# Mutations in an antibody Fv modelled against PqqD

The binder, an antibody Fv, covered a mostly helical face of the bacterial pyrroloquinoline quinone biosynthesis protein PqqD, where charged side chains bordered a hydrophobic patch. All structures and binding effects were predicted by computation, and none was measured.

Target sequence: MLNKKLKLSPSVLKRFEPSVGYCFYNARNKACINTDYTSGTIVAALDGTLSVKEVLDILLENNKDVSSETLKEKLVNIFETLLKEEFLDEID

Starting design: VH: QVQLKESGPDLVQPSQTLSLTCTVSGFSLTSYSVHWVRQPPGKGLEWVGTLRVDGSEYYNSALKSRLSISRDTSKNQVFLKLSSLETEDTAMYYCTRLKVPYIFVAYFDYWGQGTSVTVSS VL: DIQMTQTTSSLSASLGDRVTFSCRASQDIDNNLNWYQQKPDGTVKLLIFYAYVLESGVPSRFSGSGSGTDYSLTIANLEQEDFATYFCQQDYSLPWTFGSGTKLEIK

Folding the sequences together gives this model.
């Protein structure tokens, strides 16, 4: 996972909902997910230019009280889920 | 329907190796990690460890030297092995699924029924 | 490791009562606090995550509150099924740690 570069799938429509966060709708499989503002901003910004490790390193720099192993556990889980449900695409 | 079920021996002897199996259904082990949690009699819950969805391991440091967690994704099974058993390893053992809805938030959304393990001579 | 403290080991209450459970973390955990119910048969169920968000299918009589180091679970209008043990758990830093639990008993 850490070496993968991920991009928001072109089939995904995103909508920012004030007071709620983000809603992502996948037109390919008709799935919908809601995220908080922070998670939605990160996911919506995935364009395949950064590896998961680089995303992790940026998050750690901006969240210095959070351990690397803790953030890795959470980040790998949510990205694998989004990849499996086709909200994200892997870039070679 | 998401389900987890623990299985294994209910009585083992000190110095032996405990082997437990968690059988899952309704989700893929490549999408959600399964964690082991145990509860000694009359005490609180203790996180034991996990095999991450990418196959990397992370264990409670107190158990790390005796612990091995593995999986067979094609059989929907997660395995726990705990070697050099002590009477203090007597506990209810649970497998549970981690859900991460947001990057900084995680919780155990589905639990197995638990399996009771007694370590006694 | 982050220690989770539930100082009350048991509470007694009657049907229809309002009860509150307390949980304290040894450091600020930024609302990374989850509540679980354990029935007498050992089954465990998630009630609340992120301090105050109700898990799907959990009755609205359950609520969570708190911030920083101090958190609470409240049950309004107790029902027979609510007599169980309640655990808090932090997801701020590995290893995940749990409180020792508070058992709710019928009066």
């Amino acid at each position: 996972m850490l070496n993968k570069k991920l991009k928001l799938s072109p089939s995904v429509l995103k909508r920012f909902e004030p007071s709620v966060g983000y809603c992502f709708y996948n037109a390919r499989n008709k799935a919908c997910i809601n995220t908080d503002y922070t998670s939605g901003t990160i996911v919506a910004a995935l364009d395949g230019t950064l590896s998961v490790k680089e995303v992790l390193d940026i998050l750690l720099e901006n969240n210095k009280d959070v351990s690397s192993e803790t953030l890795k556990e959470k980040l790998v889980n949510i990205f694998e889920t989004l990849l499996k449900e086709e909200f994200l695409d892997e870039i070679d | 329907q998401v389900q987890l079920k623990e299985s294994g021996p209910d009585l083992v002897q000190p110095s032996q190796t405990l082997s437990l199996t968690c059988t899952v259904s309704g989700f893929s082990l490549t999408s959600y990690s399964v964690h082991w949690v145990r509860q000694p009699p009359g005490k609180g819950l203790e996180w034991v460890g996990t095999l991450r969805v990418d196959g990397s391991e992370y264990y409670n440091s107190a158990l790390k030297s005796r612990l091995s967690i593995s999986r067979d994704t094609s059989k929907n099974q997660v395995f726990l092995k705990l070697s050099s058993l002590e009477t203090e390893d007597t506990a209810m053992y649970y497998c549970t699924r981690l859900k991460v809805p947001y990057i900084f938030v995680a919780y155990f959304d589905y639990w197995g029924q638990g399996t009771s393990v007694t370590v006694s001579s | 490791d982050i220690q989770m403290t539930q100082t009350t080991s048991s509470l007694s209450a009657s049907l229809g009562d309002r009860v509150t459970f307390s949980c304290r973390a040894s450091q600020d955990i930024d609302n990374n606090l989850n509540w679980y119910q354990q029935k007498p048969d050992g089954t465990v169920k998630l009630l609340i995550f992120y301090a105050y968000v109700l898990e799907s299918g959990v009755p609205s009589r359950f609520s969570g509150s708190g911030s920083g180091t101090d958190y609470s679970l409240t049950i309004a209008n107790l029902e027979q099924e609510d007599f169980a043990t309640y655990f808090c758990q932090q997801d701020y830093s590995l290893p995940w740690t749990f409180g020792s639990g508070t058992k709710l008993e019928i009066k």

Numbering is sequential along each chain. Binder residues are labelled VH or VL, and unlabelled residues belong to the target. Each trial was compared with the incumbent, the best design up to that point, which was initially the starting design.

## Trial 1: VH V105P + VL S93P

VH V105P + VL S93P was predicted to destabilize the complex severely. VH V105 in CDR-H3 had only grazed K74, and VL S93 in CDR-L3 had grazed S67 and T70, yet the variant could not be placed reliably on the target. Proline restricts the backbone, so either mutation may have distorted its loop.

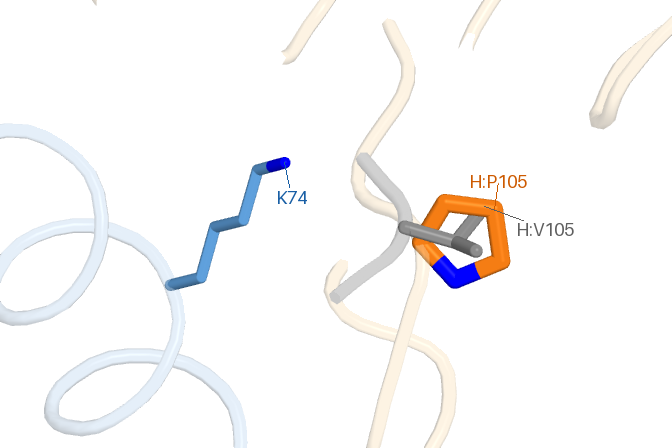
VH V105P near K74, overlaid on the earlier pose, with the old side chain gray, the new one orange and target residues blue. In every panel, a dashed line is a polar contact in that particular model; the discussion ignores those that don't recur across predictions.

## Trial 2: VH D54A + F104Q

With VH D54A + F104Q, predicted binding was much weaker, and no dependable pose emerged. VH D54 in CDR-H2 had scarcely touched M1, whereas VH F104 in CDR-H3 had packed against N63 and L71 and made a backbone hydrogen bond to K74. A polar glutamine may have covered L71 poorly, although the two mutations were not separated.

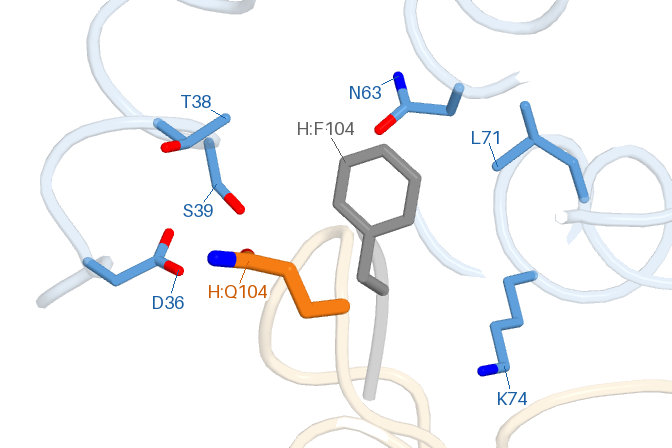
VH F104Q, overlaid on the earlier pose, with N63, L71 and K74.

## Trial 3: VH Y32D + Y58F + I103M

VH Y32D + Y58F + I103M was expected to be a far weaker binder, and its position on the target was uncertain. VH Y32 in CDR-H1 had brushed N77 and T81, and VH Y58 in CDR-H2 had rested on E69. VH I103 had nestled among S39, I42, L75 and I78, with its backbone hydrogen-bonded to S39. A flexible methionine may have fitted this largely hydrophobic site less well, but any of the three mutations could have contributed.

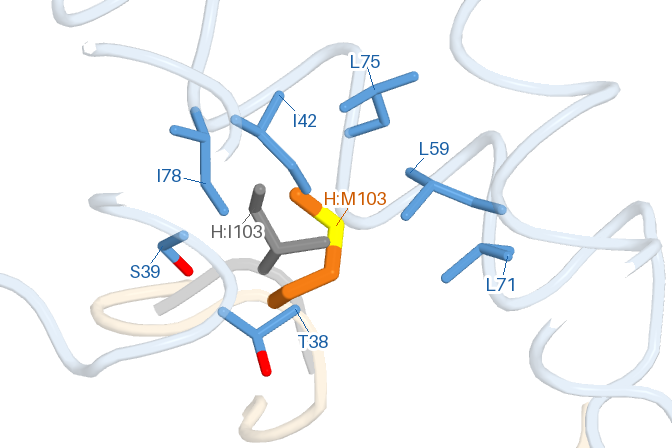
VH I103M among S39, I42, L75 and I78.

## Trial 4: VH V100I

VH V100I alone was predicted to destabilize the complex greatly. The CDR-H3 valine had packed against K74, N77 and I78, and no reliable pose was found with isoleucine. The two side chains differ by one methylene group, suggesting that there was little spare room against this helix.

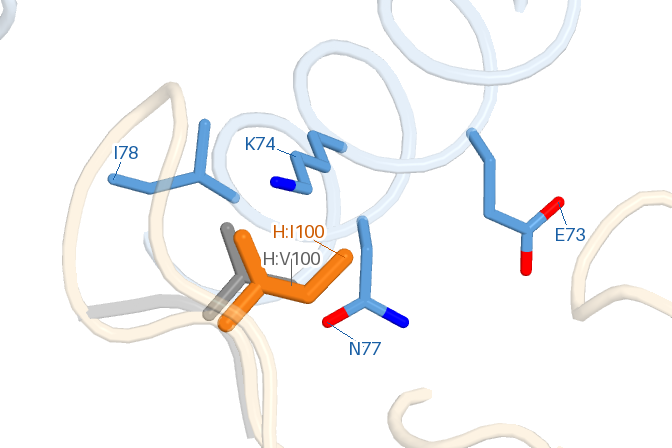
VH V100I beside K74, N77 and I78.

## Trial 5: VH Y32T + V53N + F104E

Predicted binding was far weaker for VH Y32T + V53N + F104E, which had no well-defined placement. The mutations removed the VH Y32 ring near N77 and T81, the nonpolar VH V53 on V76, and the VH F104 ring on N63 and L71. Polar or charged groups are costly to bury against hydrophobic residues, a plausible explanation that was not isolated.

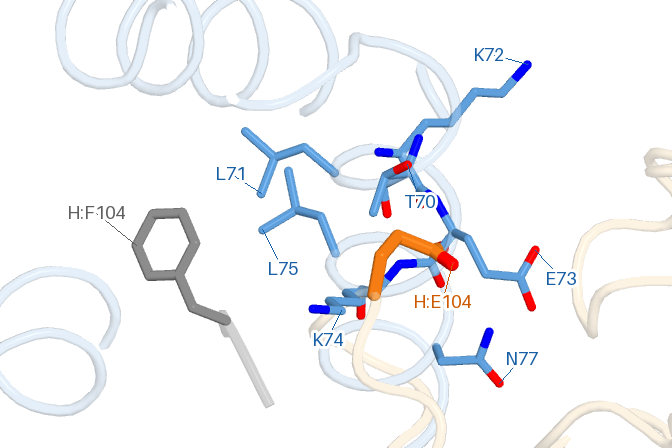
VH F104E, overlaid on the earlier pose, near L71, K74 and L75.

## Trial 6: VH S33M + Y58G + I103V

VH S33M + Y58G + I103V produced what was expected to be a much weaker binder, with an unresolved pose. VH S33 in CDR-H1 had hydrogen-bonded to E73 and N77 through a hydroxyl that methionine lacks. Glycine removed the VH Y58 ring from E69, and valine shortened the reach of VH I103 into the hydrophobic patch. Each loss could have mattered.

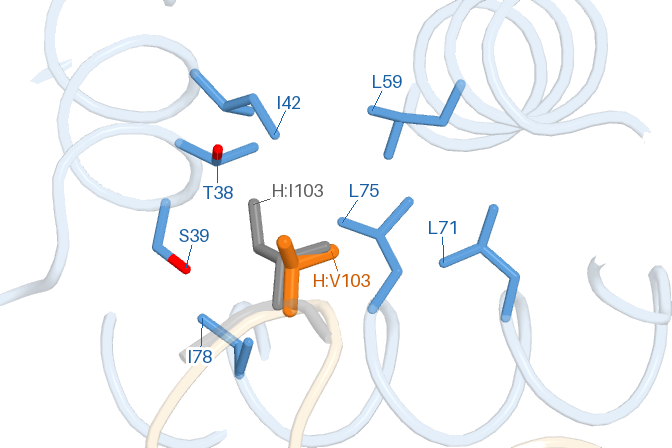
VH I103V with S39, I42, L75 and I78.

## Trial 7: VH S31E + F104M

For VH S31E + F104M, predicted binding was weaker. VH S31 in CDR-H1 had skimmed N77, T81 and K84, and the glutamate packed on K84 without forming a salt bridge. VH M104 kept the packing on N63 and L71 and the backbone hydrogen bond to K74. Methionine thus preserved the contacts, and they did not explain the decline.

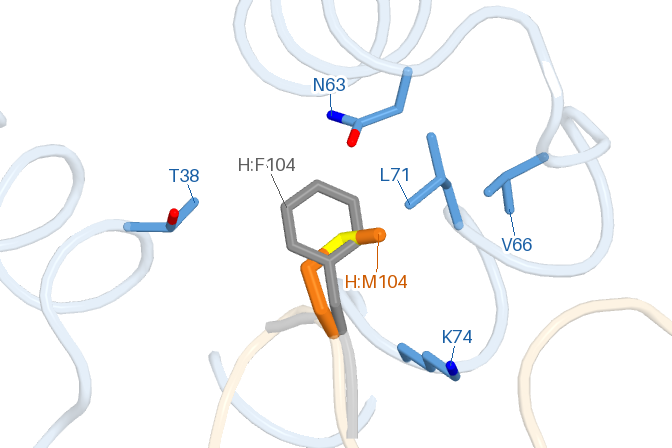
VH F104M alongside N63, L71 and K74.

## Trial 8: VH Y102A

VH Y102A was predicted to destabilize the complex strongly. The CDR-H3 tyrosine had lain against T35 and D36, where a target strand runs into a loop, and the alanine variant could not be positioned with confidence. The large ring probably anchored this edge of the interface.

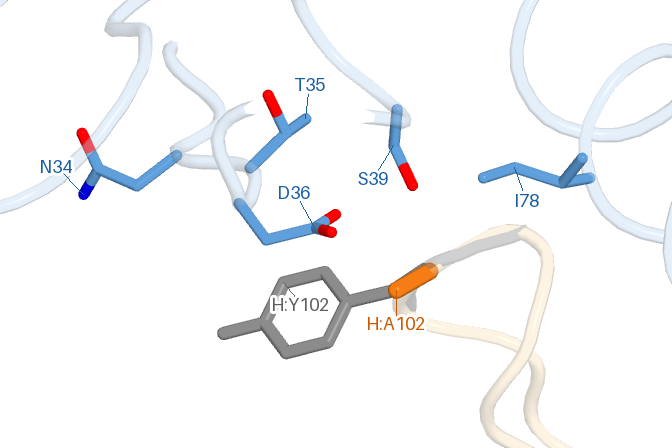
VH Y102A next to T35 and D36.

## Trial 9: VH R52S

With VH R52S, predicted binding was much stronger, and the variant became the incumbent. The CDR-H2 arginine had formed salt bridges with E69 and E73 and a hydrogen bond to the E69 backbone, but it also lay close to the positively charged K72. Serine made a hydrogen bond to E73. Around it, VH S56 gained a hydrogen bond to K72, VH V53 packed on N77, and VH Y58 packed on E73. Relief of repulsion and crowding apparently let the loop settle against the helix, outweighing the lost salt bridges.

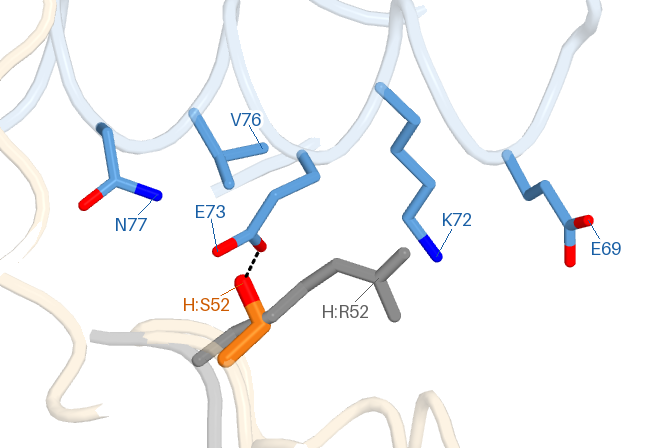
VH R52S with E69, K72 and E73.

## Trial 10: VH Y32D

VH Y32D, now tested alone, was expected to be a far weaker binder. Tyrosine had lightly touched N77, T81 and E85, while aspartate only grazed T81. New packing of VH I103 on L59 and VL Y92 on D65 did not compensate. Such light contacts hardly accounted for so large an effect. The ring may have supported the neighboring loops, and an acid near E85 may have added repulsion.

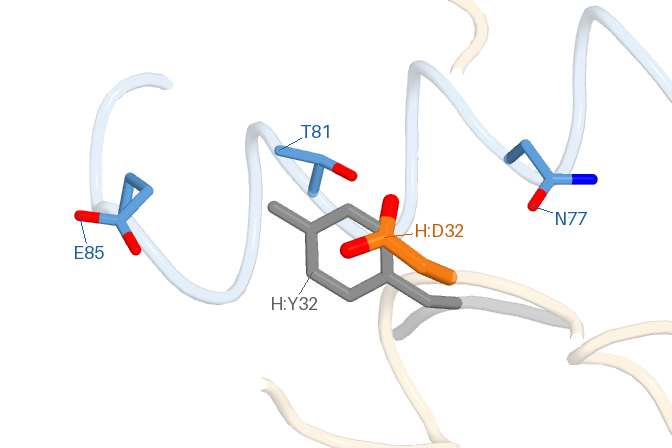
VH Y32D near N77, T81 and E85.

## Trial 11: VH T50I + VL Y92R

VH T50I + VL Y92R was predicted to stabilize the complex, and both mutations were carried forward. In CDR-H2, VH I50 packed on E73, which threonine had scarcely reached. In CDR-L3, VL R92 formed a salt bridge with D65, replacing the glancing contacts of tyrosine with D65, T70 and K74. The gain came despite lost packing of VH V53 on N77 and E80 and of VH Y58 on E73.

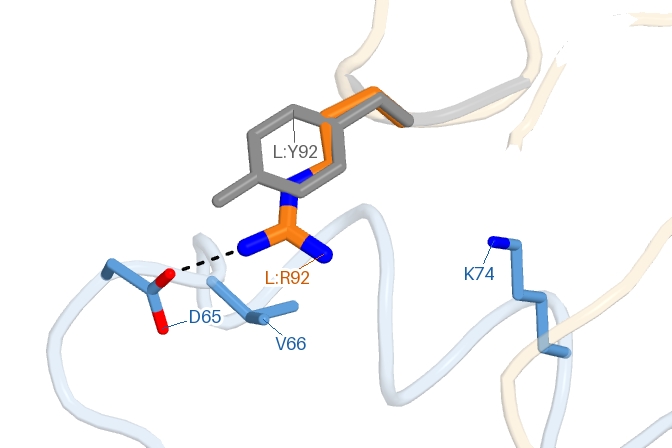
VL Y92R with D65, V66 and K74.

## Trial 12: VL R92Y

The reversion VL R92Y made predicted binding weaker. The salt bridge with D65 disappeared, leaving tyrosine in faint contact with D65, V66, T70 and K74. Because VH I50 was unchanged, this trial isolated a benefit of the arginine, most likely its pairing with the acidic target loop.

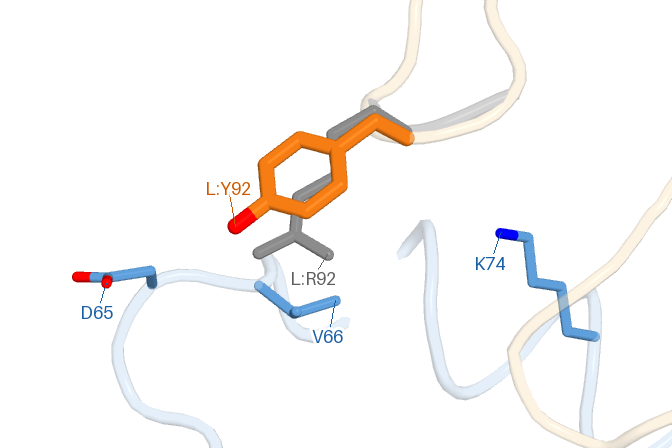
VL R92Y beside D65, V66 and K74.

## Trial 13: VH Y58F + L98M + VL R92I

VH Y58F + L98M + VL R92I was expected to be a weaker binder. VH F58 packed on K72 as well as E69, and VH M98 in CDR-H3 reached N77 as well as E73. However, VL I92 gave up the D65 salt bridge and only brushed V66, T70 and K74, while VH S33 lost its backbone hydrogen bond to N77. The extra packing seemingly failed to repay these polar losses.

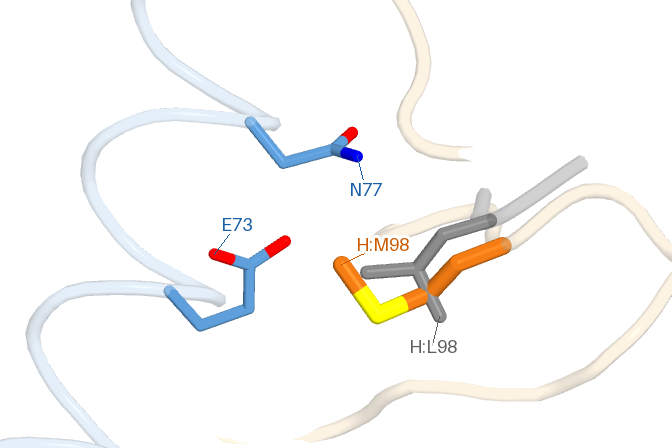
VH L98M against E73 and N77.

## Trial 14: VL S93H

VL S93H was predicted to destabilize the complex. Where serine had just touched S67 and T70, histidine hydrogen-bonded to the D65 backbone and packed on V66, and VL D91 gained packing on K74. These added contacts did not explain the result, though the bulky ring may have carried a cost in strain or desolvation.

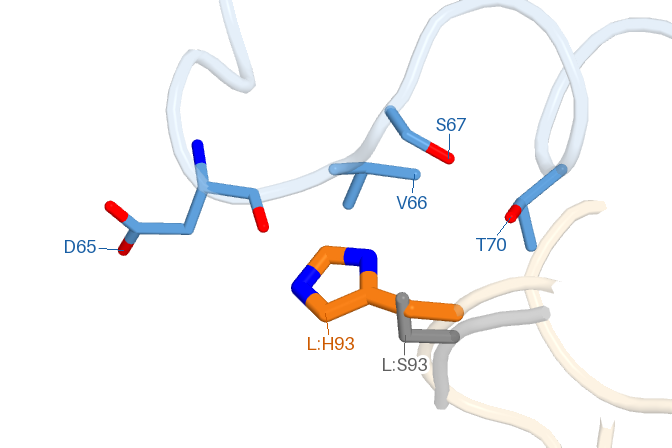
VL S93H with D65, V66, S67 and T70.

## Trial 15: VH Y102F

Predicted binding was weaker with VH Y102F. Phenylalanine packed on T35 and D36 just as tyrosine had, so the contacts offered no explanation. Together with the larger loss for alanine, the result suggested that the ring did much of the work and that the hydroxyl suited this polar edge.

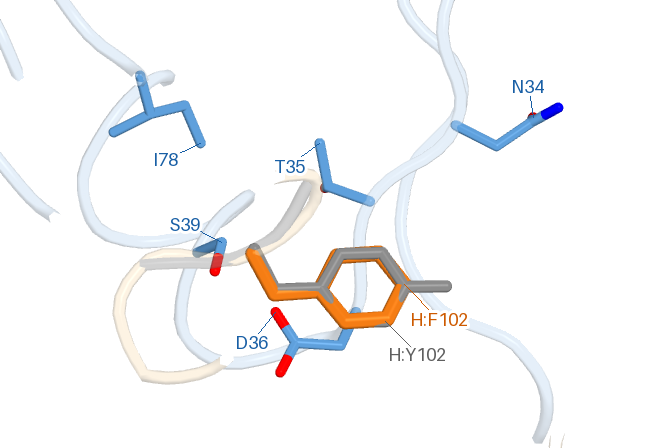
VH Y102F against T35 and D36.

## Trial 16: VH I50T + VL N31D + S93N

VH I50T + VL N31D + S93N was expected to be a stronger binder and became the incumbent. VL N93 hydrogen-bonded to the backbones of D65 and S67 and to the S67 side chain, and it packed on V66, as VL R92 now did too. The restored VH T50 only grazed E73, while VH Y58 regained its packing there. VL residue 31, in CDR-L1, made no lasting target contact before or after mutation. The compact amide of VL N93 may have matched the target loop better than serine or histidine, but its contribution was not isolated.

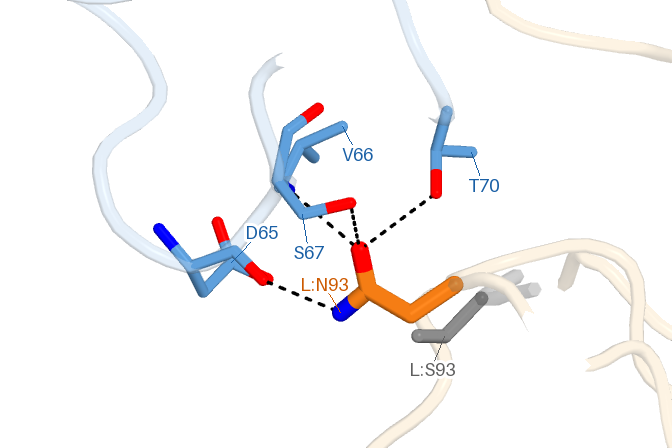
VL S93N alongside D65, V66 and S67.

## Trial 17: VH S31G + P101A

For VH S31G + P101A, predicted binding was weaker. VH G31 made a backbone hydrogen bond to T81 in place of the light contacts of serine with N77, E80, T81 and K84. VH A101 grazed I78, as the CDR-H3 proline had. The contacts left the loss unexplained, but both mutations allowed more backbone freedom, which could have raised the cost of ordering the loops.

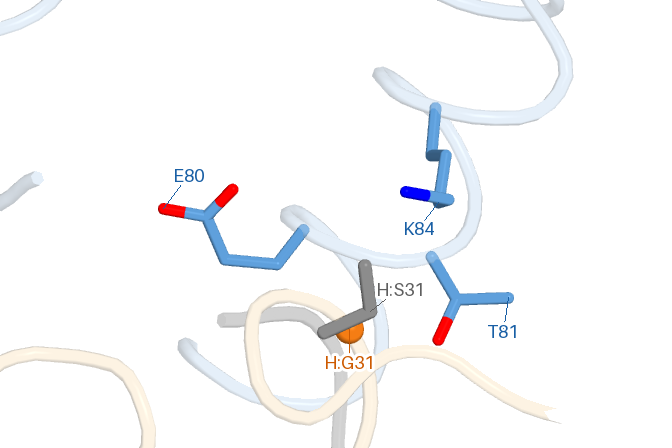
VH S31G near E80, T81 and K84.

## Trial 18: VH S31Y + VL L94K

VH S31Y + VL L94K was predicted to destabilize the complex severely, leaving no trustworthy pose. VH S31 had sat at the margin of the interface, while VL L94 in CDR-L3 had packed on E69 and T70 and made a backbone hydrogen bond to T70. Tyrosine may have crowded the helix, or lysine may have disrupted the leucine's packing despite the nearby acid.

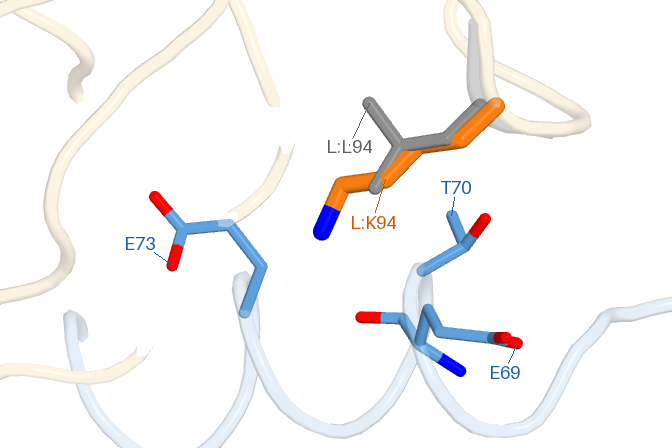
VH S31Y's companion mutation VL L94K, overlaid on the earlier pose, with E69, T70 and E73.

## The final design and what the predictions favored

The best design came from trial 16 and carried VH R52S + VL N31D + Y92R + S93N. It had a confidently modelled interface and was expected to be a much stronger binder than the starting design.

Final design: VH: QVQLKESGPDLVQPSQTLSLTCTVSGFSLTSYSVHWVRQPPGKGLEWVGTLSVDGSEYYNSALKSRLSISRDTSKNQVFLKLSSLETEDTAMYYCTRLKVPYIFVAYFDYWGQGTSVTVSS VL: DIQMTQTTSSLSASLGDRVTFSCRASQDIDDNLNWYQQKPDGTVKLLIFYAYVLESGVPSRFSGSGSGTDYSLTIANLEQEDFATYFCQQDRNLPWTFGSGTKLEIK

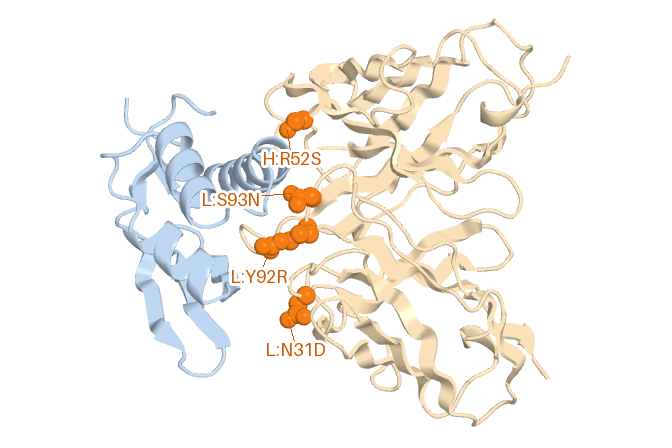
The final complex, with the target pale blue, the binder pale orange and the side chains that differ from the start as orange spheres.

The predictions favored a closely fitted CDR-H3, with valine at VH 100 against K74, N77 and I78, and tyrosine at VH 102 over T35 and D36. VH I103 filled the patch formed by I42, L75 and I78, and VH F104 covered L71. These two hydrophobic residues were retained, although neither was mutated alone.

Around this core, the predictions favored polar groups matched to the local charge. E73 took hydrogen bonds from VH S33, H35 and S52, and a small serine at VH 52 was preferred to arginine. In the final model, K72 paired with VH D54 and S56, and K74 with VL D91. The target loop from D65 to S67 favored arginine at VL 92 and accommodated asparagine at VL 93, while VL L94 packed on E69 and T70.

The predictions argued against a bulky positive residue near K72, added bulk at VH 100, aspartate at VH 32, histidine at VL 93, and removal of the ring or hydroxyl of VH Y102. Mutations that added prolines or made the hydrophobic contacts polar also fared poorly, though they were tested only in combination. Additional contacts alone did not ensure stronger predicted binding.